Q: What surface of the target does the binder cover?

A: A largely hydrophobic stretch of helices, with neighbouring loops and a strand, on the HVO-0163 N-terminal HTH domain-containing protein from Pyrobaculum. All structures and binding outcomes here are computed predictions, not experimental measurements.

Q: These are the starting sequences.

Target: MTGASILHYLRTCPGPHFRELVRELSLPVGTAQYWVTKLLQTREIYVVDLAQRPRYFPSGLDEVTAAAIYVVREARLRPSVVRQLATYVSREALRRAVAYPCVQRDLVDVFMELFWQL

Binder, 70 residues: MLDKFAEFLLEEMEKHPDFTYEEAKKTLEIFLDLIIILGPSEEEKEKYREKFKKIVKILREKHKEIKENN

Computed backbone of the complex, before any changes:
């Protein structure tokens, strides 16, 4: 069922914006809008109004882990910047974040920087 | 929080000529988004957005200063 598929995707790849969600699940826009609205109404997901556009997270995901996932997903940045950003989330949250499938692509350098000093 | 991170960005721009204004601004946007995800009130979010705008101006002026000295 479409709603369950959206919720499952958000639980495995938290923090997509709406267009990303539509693309990754190959959904009609109207169908995706309906089910995202239903999941928001039932509080099975939440939305955060970020700098460019809203991003969606599964309910139950703590804010520190959500922030860590966002940082690692967006962190095609130089190592000193990634290290500085990482000081604002816990090391445990970063460890959880890099285990998400959506984070693993193109992230070897980020992973090495986050865990090098362990 | 934003002020301390802005100081870090200004230092990076000084140390690394290849660390551009556009990269610094994008990094600041990511940091603002991190703060917003951490769950501040709507009033605090607006305060952070206003401070972000002020810091962006400072980053732009730093970029101009670096270019003039090259």

Each candidate is compared with the parent sequence, the best design so far. Can you tell me whether the binder mutation F8->H improves or worsens predicted binding?

A: Worsens it. F8, in the binder's first helix, lies against the target's V81 and Q84. With histidine, no reliable bound arrangement emerges, perhaps because a smaller, polar ring covers the valine poorly.

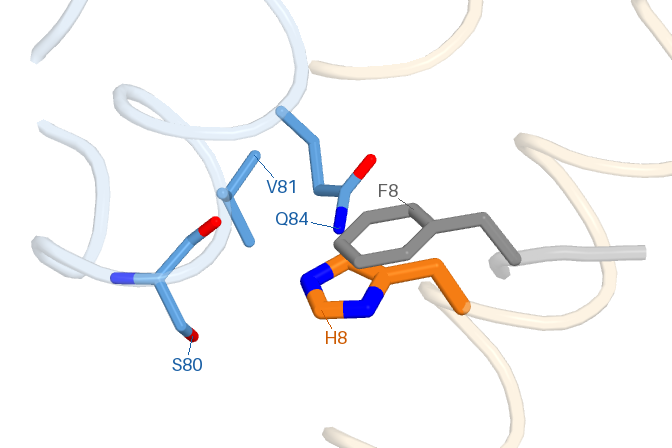
F8->H beside target S80, V81 and Q84, with the old side chain gray, the new one orange and target residues blue. Throughout, dashed lines are the polar contacts of just the one model drawn; the text counts only contacts that most of the models share.

Q: True or false: F8->Q would cost the binder some predicted binding.

A: True, binding is predicted to drop, and the binder's placement is again uncertain. Both polar replacements suggest that the spot beside target V81 prefers a hydrophobic side chain. F8 stays.

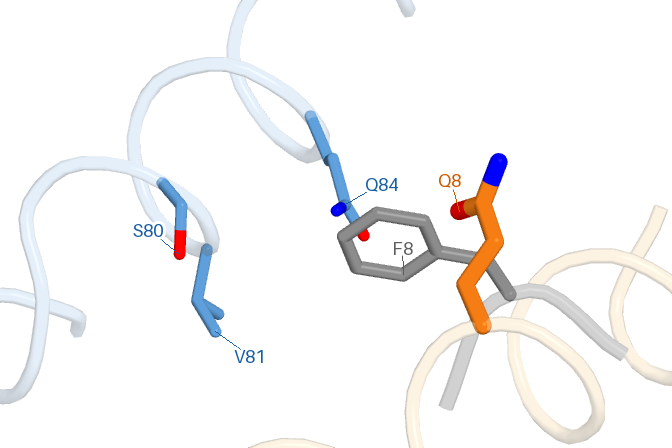
F8->Q beside target S80, V81 and Q84.

Q: Is the T27->S variant predicted to strengthen or weaken binding?

A: Predicted to strengthen it greatly, so it becomes the parent sequence. T27, in the binder's second helix, rests against target V81. Serine, a methyl group smaller, only grazes L77 and V81, and binder I30 loses contact with target E74. Relief of crowding is possible, but the contacts don't explain so large a gain.

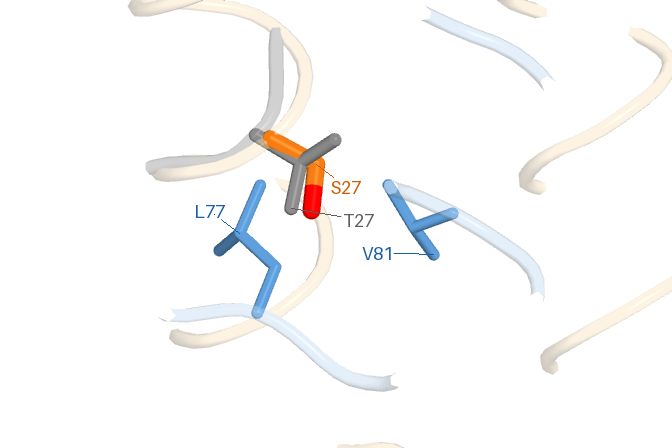
T27->S beside target L77 and V81.

Q: True or false: D33->M strengthens predicted binding.

A: False; predicted binding gets weaker. D33, in the second helix, touches target L50 and Y70 and hydrogen-bonds to Y70 and the backbone of A51. Methionine touches V48, L50, R55 and Y70 but makes neither bond, which probably outweighs its wider reach.

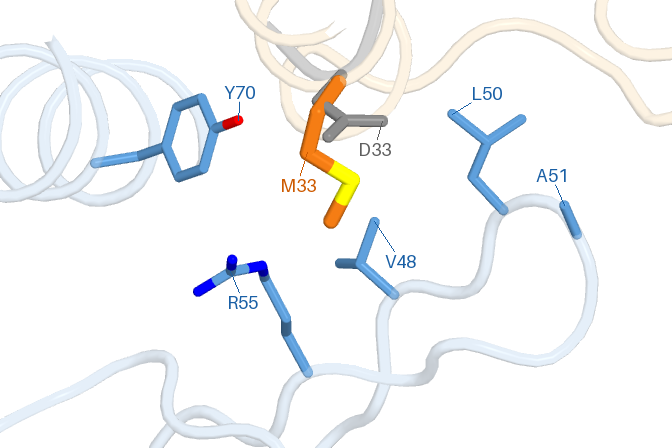
D33->M among target V48, L50, A51, R55 and Y70.

Q: Tell me plainly whether D33->E helps or harms predicted binding.

A: Harms it badly. Glutamate keeps the charge, yet loses the same hydrogen bonds and touches only target L50. The site seems to need a carboxylate at aspartate's shorter reach, so D33 stays.

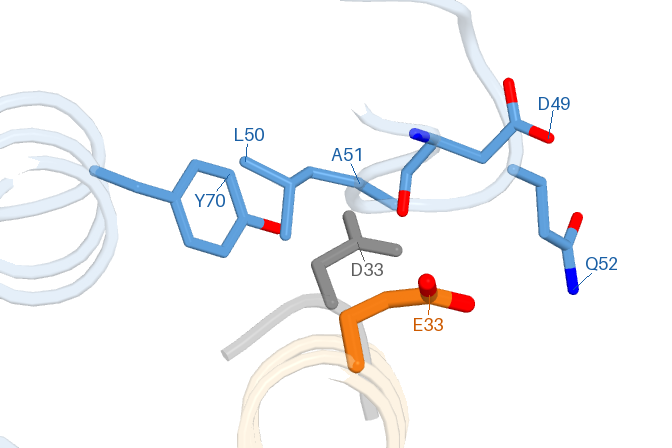
D33->E among target D49, L50, A51, Q52 and Y70.

Q: Can you tell me whether M1->P improves or worsens predicted binding?

A: Neither; it looks neutral. M1, at the binder's tip, leans on target Y88, which proline merely brushes. That contact appears dispensable, but with no gain the parent sequence stands.

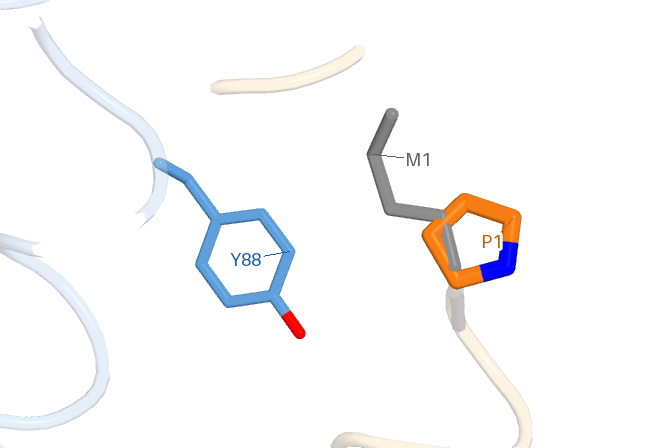
M1->P beside target Y88.

Q: True or false: K26->L would cost the binder some predicted binding.

A: False; predicted binding is retained, though not improved, and K26 stays. Both side chains reach from the second helix to target L77. Lysine's hydrocarbon stem presumably serves as well as leucine.

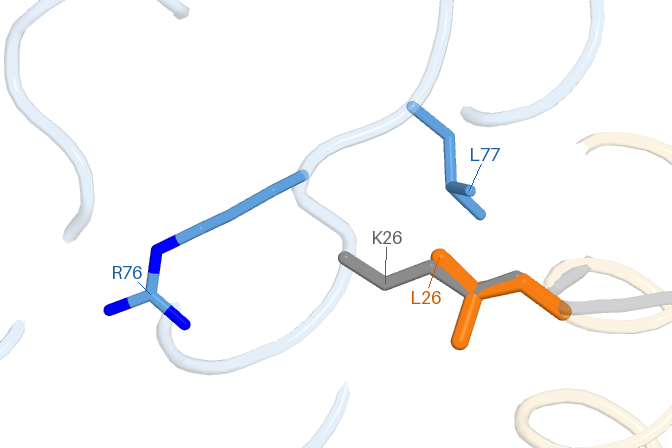
K26->L beside target R76 and L77.

Q: Is the I30->L variant predicted to strengthen or weaken binding?

A: Neither; predicted binding stays about the same. I30, in the second helix, contacts target L77. Leucine adds Y70, E74 and A75 without benefit, so a similarly sized hydrophobe seems interchangeable here. I30 stays.

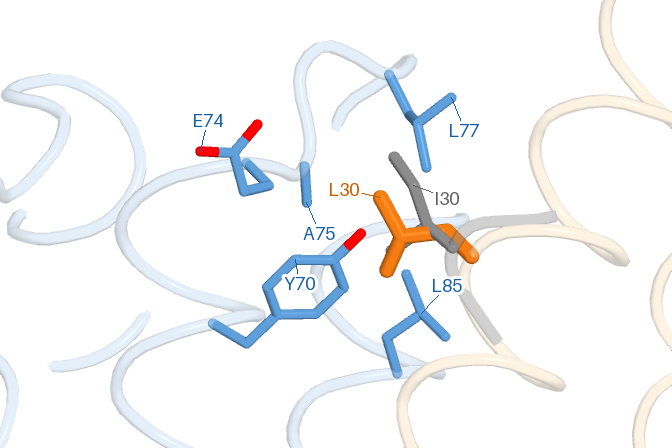
I30->L among target Y70, E74, A75, L77 and L85.

Q: True or false: L32->I strengthens predicted binding.

A: False; predicted binding weakens. L32, in the second helix, only skims target A51, and isoleucine has no lasting contact with the target. So small a change explains little, though isoleucine's branching near the backbone may suit the helix less well.

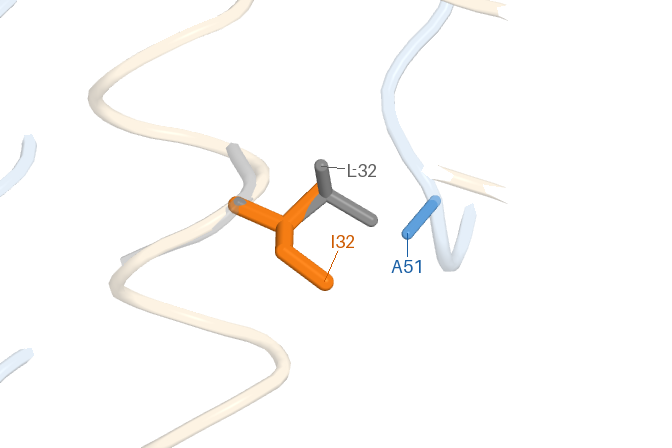
L32->I beside target A51.

Q: Tell me plainly whether I37->G helps or harms predicted binding.

A: Harms it severely. I37, late in the second helix, nestles among target L50, A66, A67 and Y70. Glycine has just a glancing contact with E63, and the binder's I36, L38 and R49 lose contacts too. Removing the side chain probably empties a hydrophobic pocket and loosens the helix.

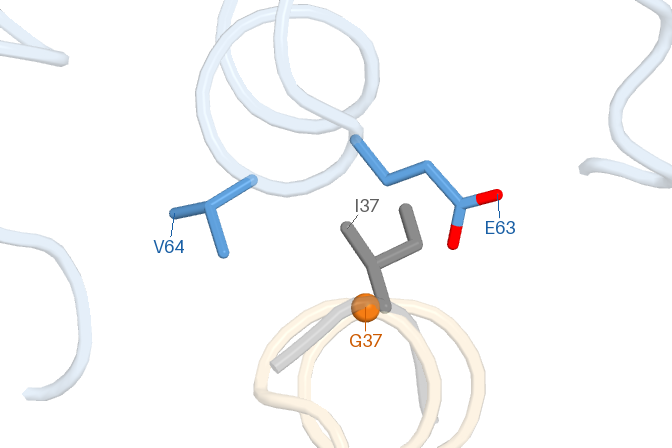
I37->G near target E63 and V64, with the old binder laid onto the new pose.

Q: Can you tell me whether D18->E improves or worsens predicted binding?

A: Neither, so D18 stays. Both acids form a salt bridge from a binder loop to target R78. With glutamate, binder H16 gains contact with R78, while binder E23 loses its own bridge to it. This site seems to tolerate either length.

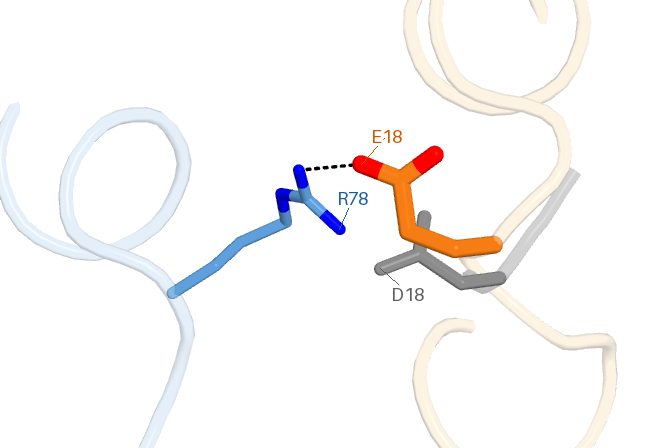
D18->E beside target R78.

Q: True or false: I30->W would cost the binder some predicted binding.

A: True, and the predicted loss is large. Tryptophan keeps the contact with target L77, reaches E74, and hydrogen-bonds to Q52 and, through the backbone, to Y70. However, hydrogen bonds from binder E29 to target Q52, D33 to Y70, and R49 to the D49 backbone vanish. Where leucine fits, the bulky ring apparently disturbs its neighbours.

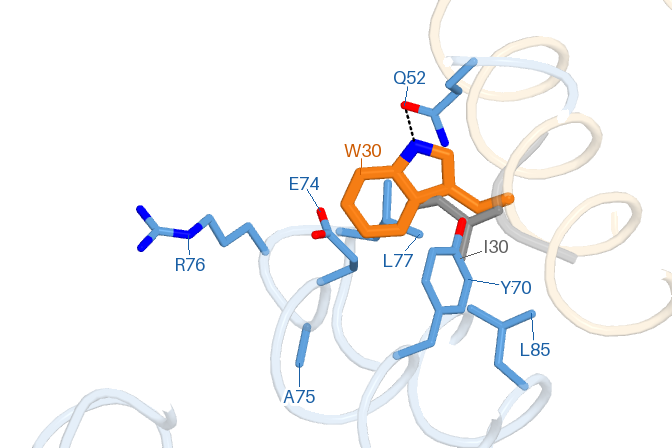
I30->W among target Q52, Y70, E74, L77 and nearby residues.

Q: Is the F19->Y variant predicted to strengthen or weaken binding?

A: Neither; the prediction hardly moves, and F19 stays. This loop residue lies against target R78 and V81, while tyrosine keeps only R78. Binder E23 loses its salt bridge, but binder L9 meets V81 and H16 meets R78, which may compensate.

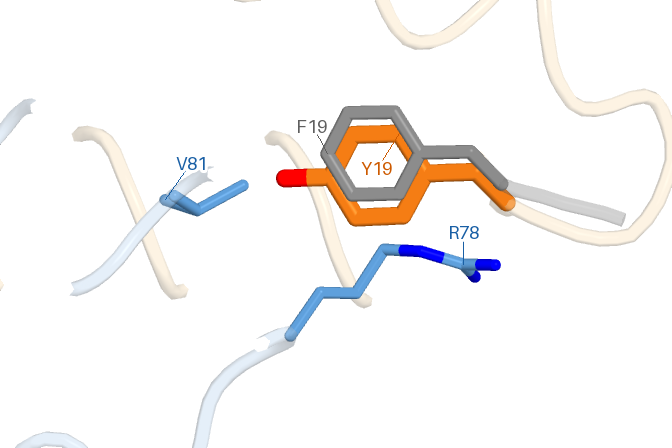
F19->Y beside target R78 and V81.

Q: True or false: E23->S strengthens predicted binding.

A: False; it is predicted to weaken. E23, early in the second helix, forms a salt bridge with target R78, whereas short, uncharged serine makes no persistent contact. The bridge also disappears in the neutral D18->E and F19->Y candidates, so losing the nearby negative charge may matter more than losing the bridge itself.

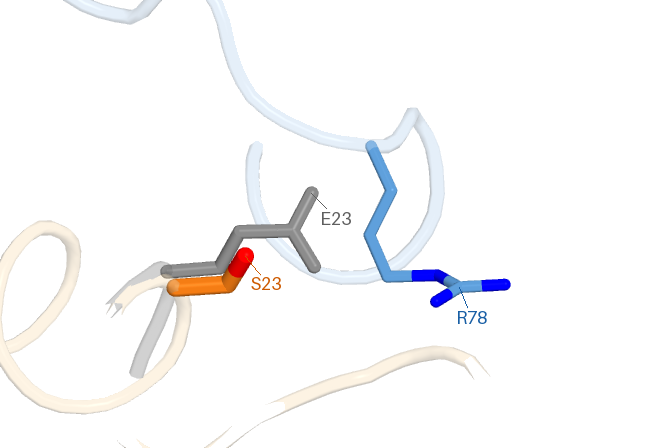
E23->S beside target R78.

Q: Tell me plainly whether F5->A helps or harms predicted binding.

A: Neither, really, and F5 stays. Its ring, in the first helix, covers target Q84 and L85, while alanine just brushes Y88. Binder I30 now reaches L85, F31 reaches V81, and M1 gains a backbone hydrogen bond to Y88, possibly making up for the ring.

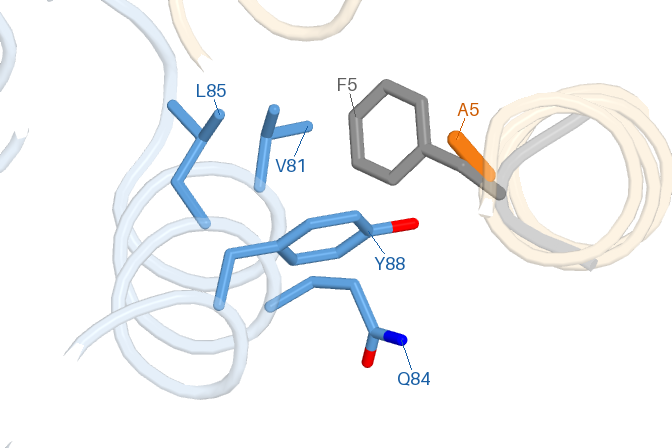
F5->A near target V81, Q84, L85 and Y88.

Q: Can you tell me whether I36->F improves or worsens predicted binding?

A: Neither; it comes out about level, so I36 stays. Either side chain meets target L50 from the second helix, although phenylalanine costs binder R49 its hydrogen bond to the target's D49 backbone. The extra bulk finds no new partner.

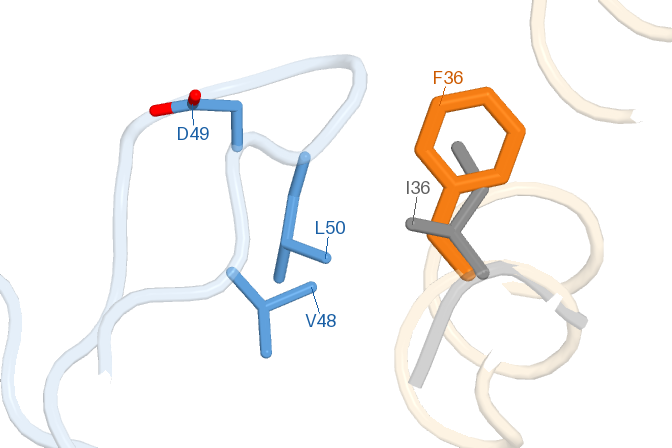
I36->F beside target V48, D49 and L50.

Q: True or false: L34->F would cost the binder some predicted binding.

A: False; it gains predicted binding and becomes the parent sequence. L34, in the second helix, contacts target V71 and Y88. Phenylalanine keeps both and extends to A67 and V89, probably filling this hydrophobic hollow more completely. Binder L9 and S27 also settle against target V81 and L77 respectively, although binder E29 loses its hydrogen bond to Q52.

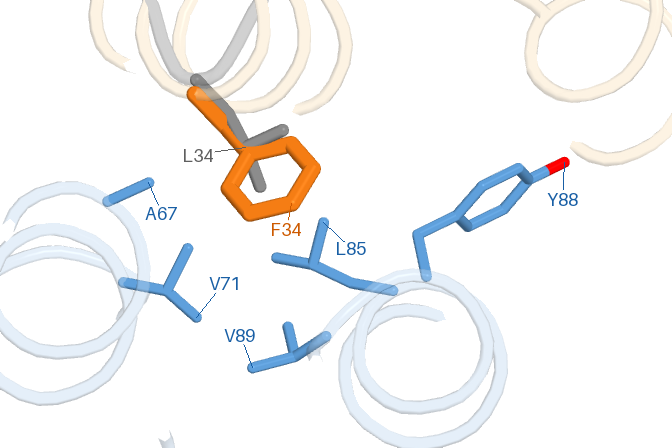
L34->F among target A67, V71, L85, Y88 and V89.

Q: Which design is best overall?

A: The one carrying T27->S and L34->F. It is predicted to bind far better than the starting design, with a confidently modelled interface.

Final binder: MLDKFAEFLLEEMEKHPDFTYEEAKKSLEIFLDFIIILGPSEEEKEKYREKFKKIVKILREKHKEIKENN

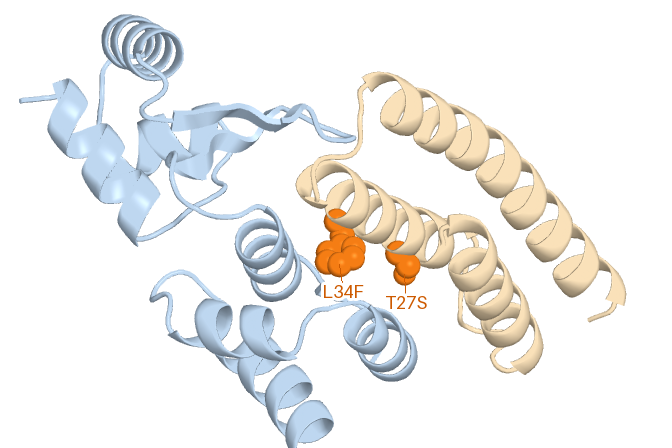
The whole final complex, target pale blue and binder pale orange, with the side chains changed from the start as orange spheres.

Q: What does this target want from a binder?

A: The predictions favor a hydrophobic face on the binder's second helix: phenylalanine at 34 against target A67, V71, Y88 and V89, isoleucine at 37 among L50, A66, A67 and Y70, and a medium-sized hydrophobe at 30 beside L77. Binder F31 and L38 extend that face but are untested. Near target V81, the preferences are phenylalanine at 8 and serine over threonine at 27.

Among polar contacts, they favor aspartate at 33, bonding to target Y70 and the A51 backbone, and acids at 18 and 23 near R78. Positions 1, 5, 18, 19, 26 and 36 tolerate the substitutions tried.

They disfavor polar residues at 8, longer side chains at 33, tryptophan at 30, glycine at 37, isoleucine at 32 and serine at 23. Added contacts alone are no guide to predicted binding, especially when they come at the expense of the hydrogen bonds around D33.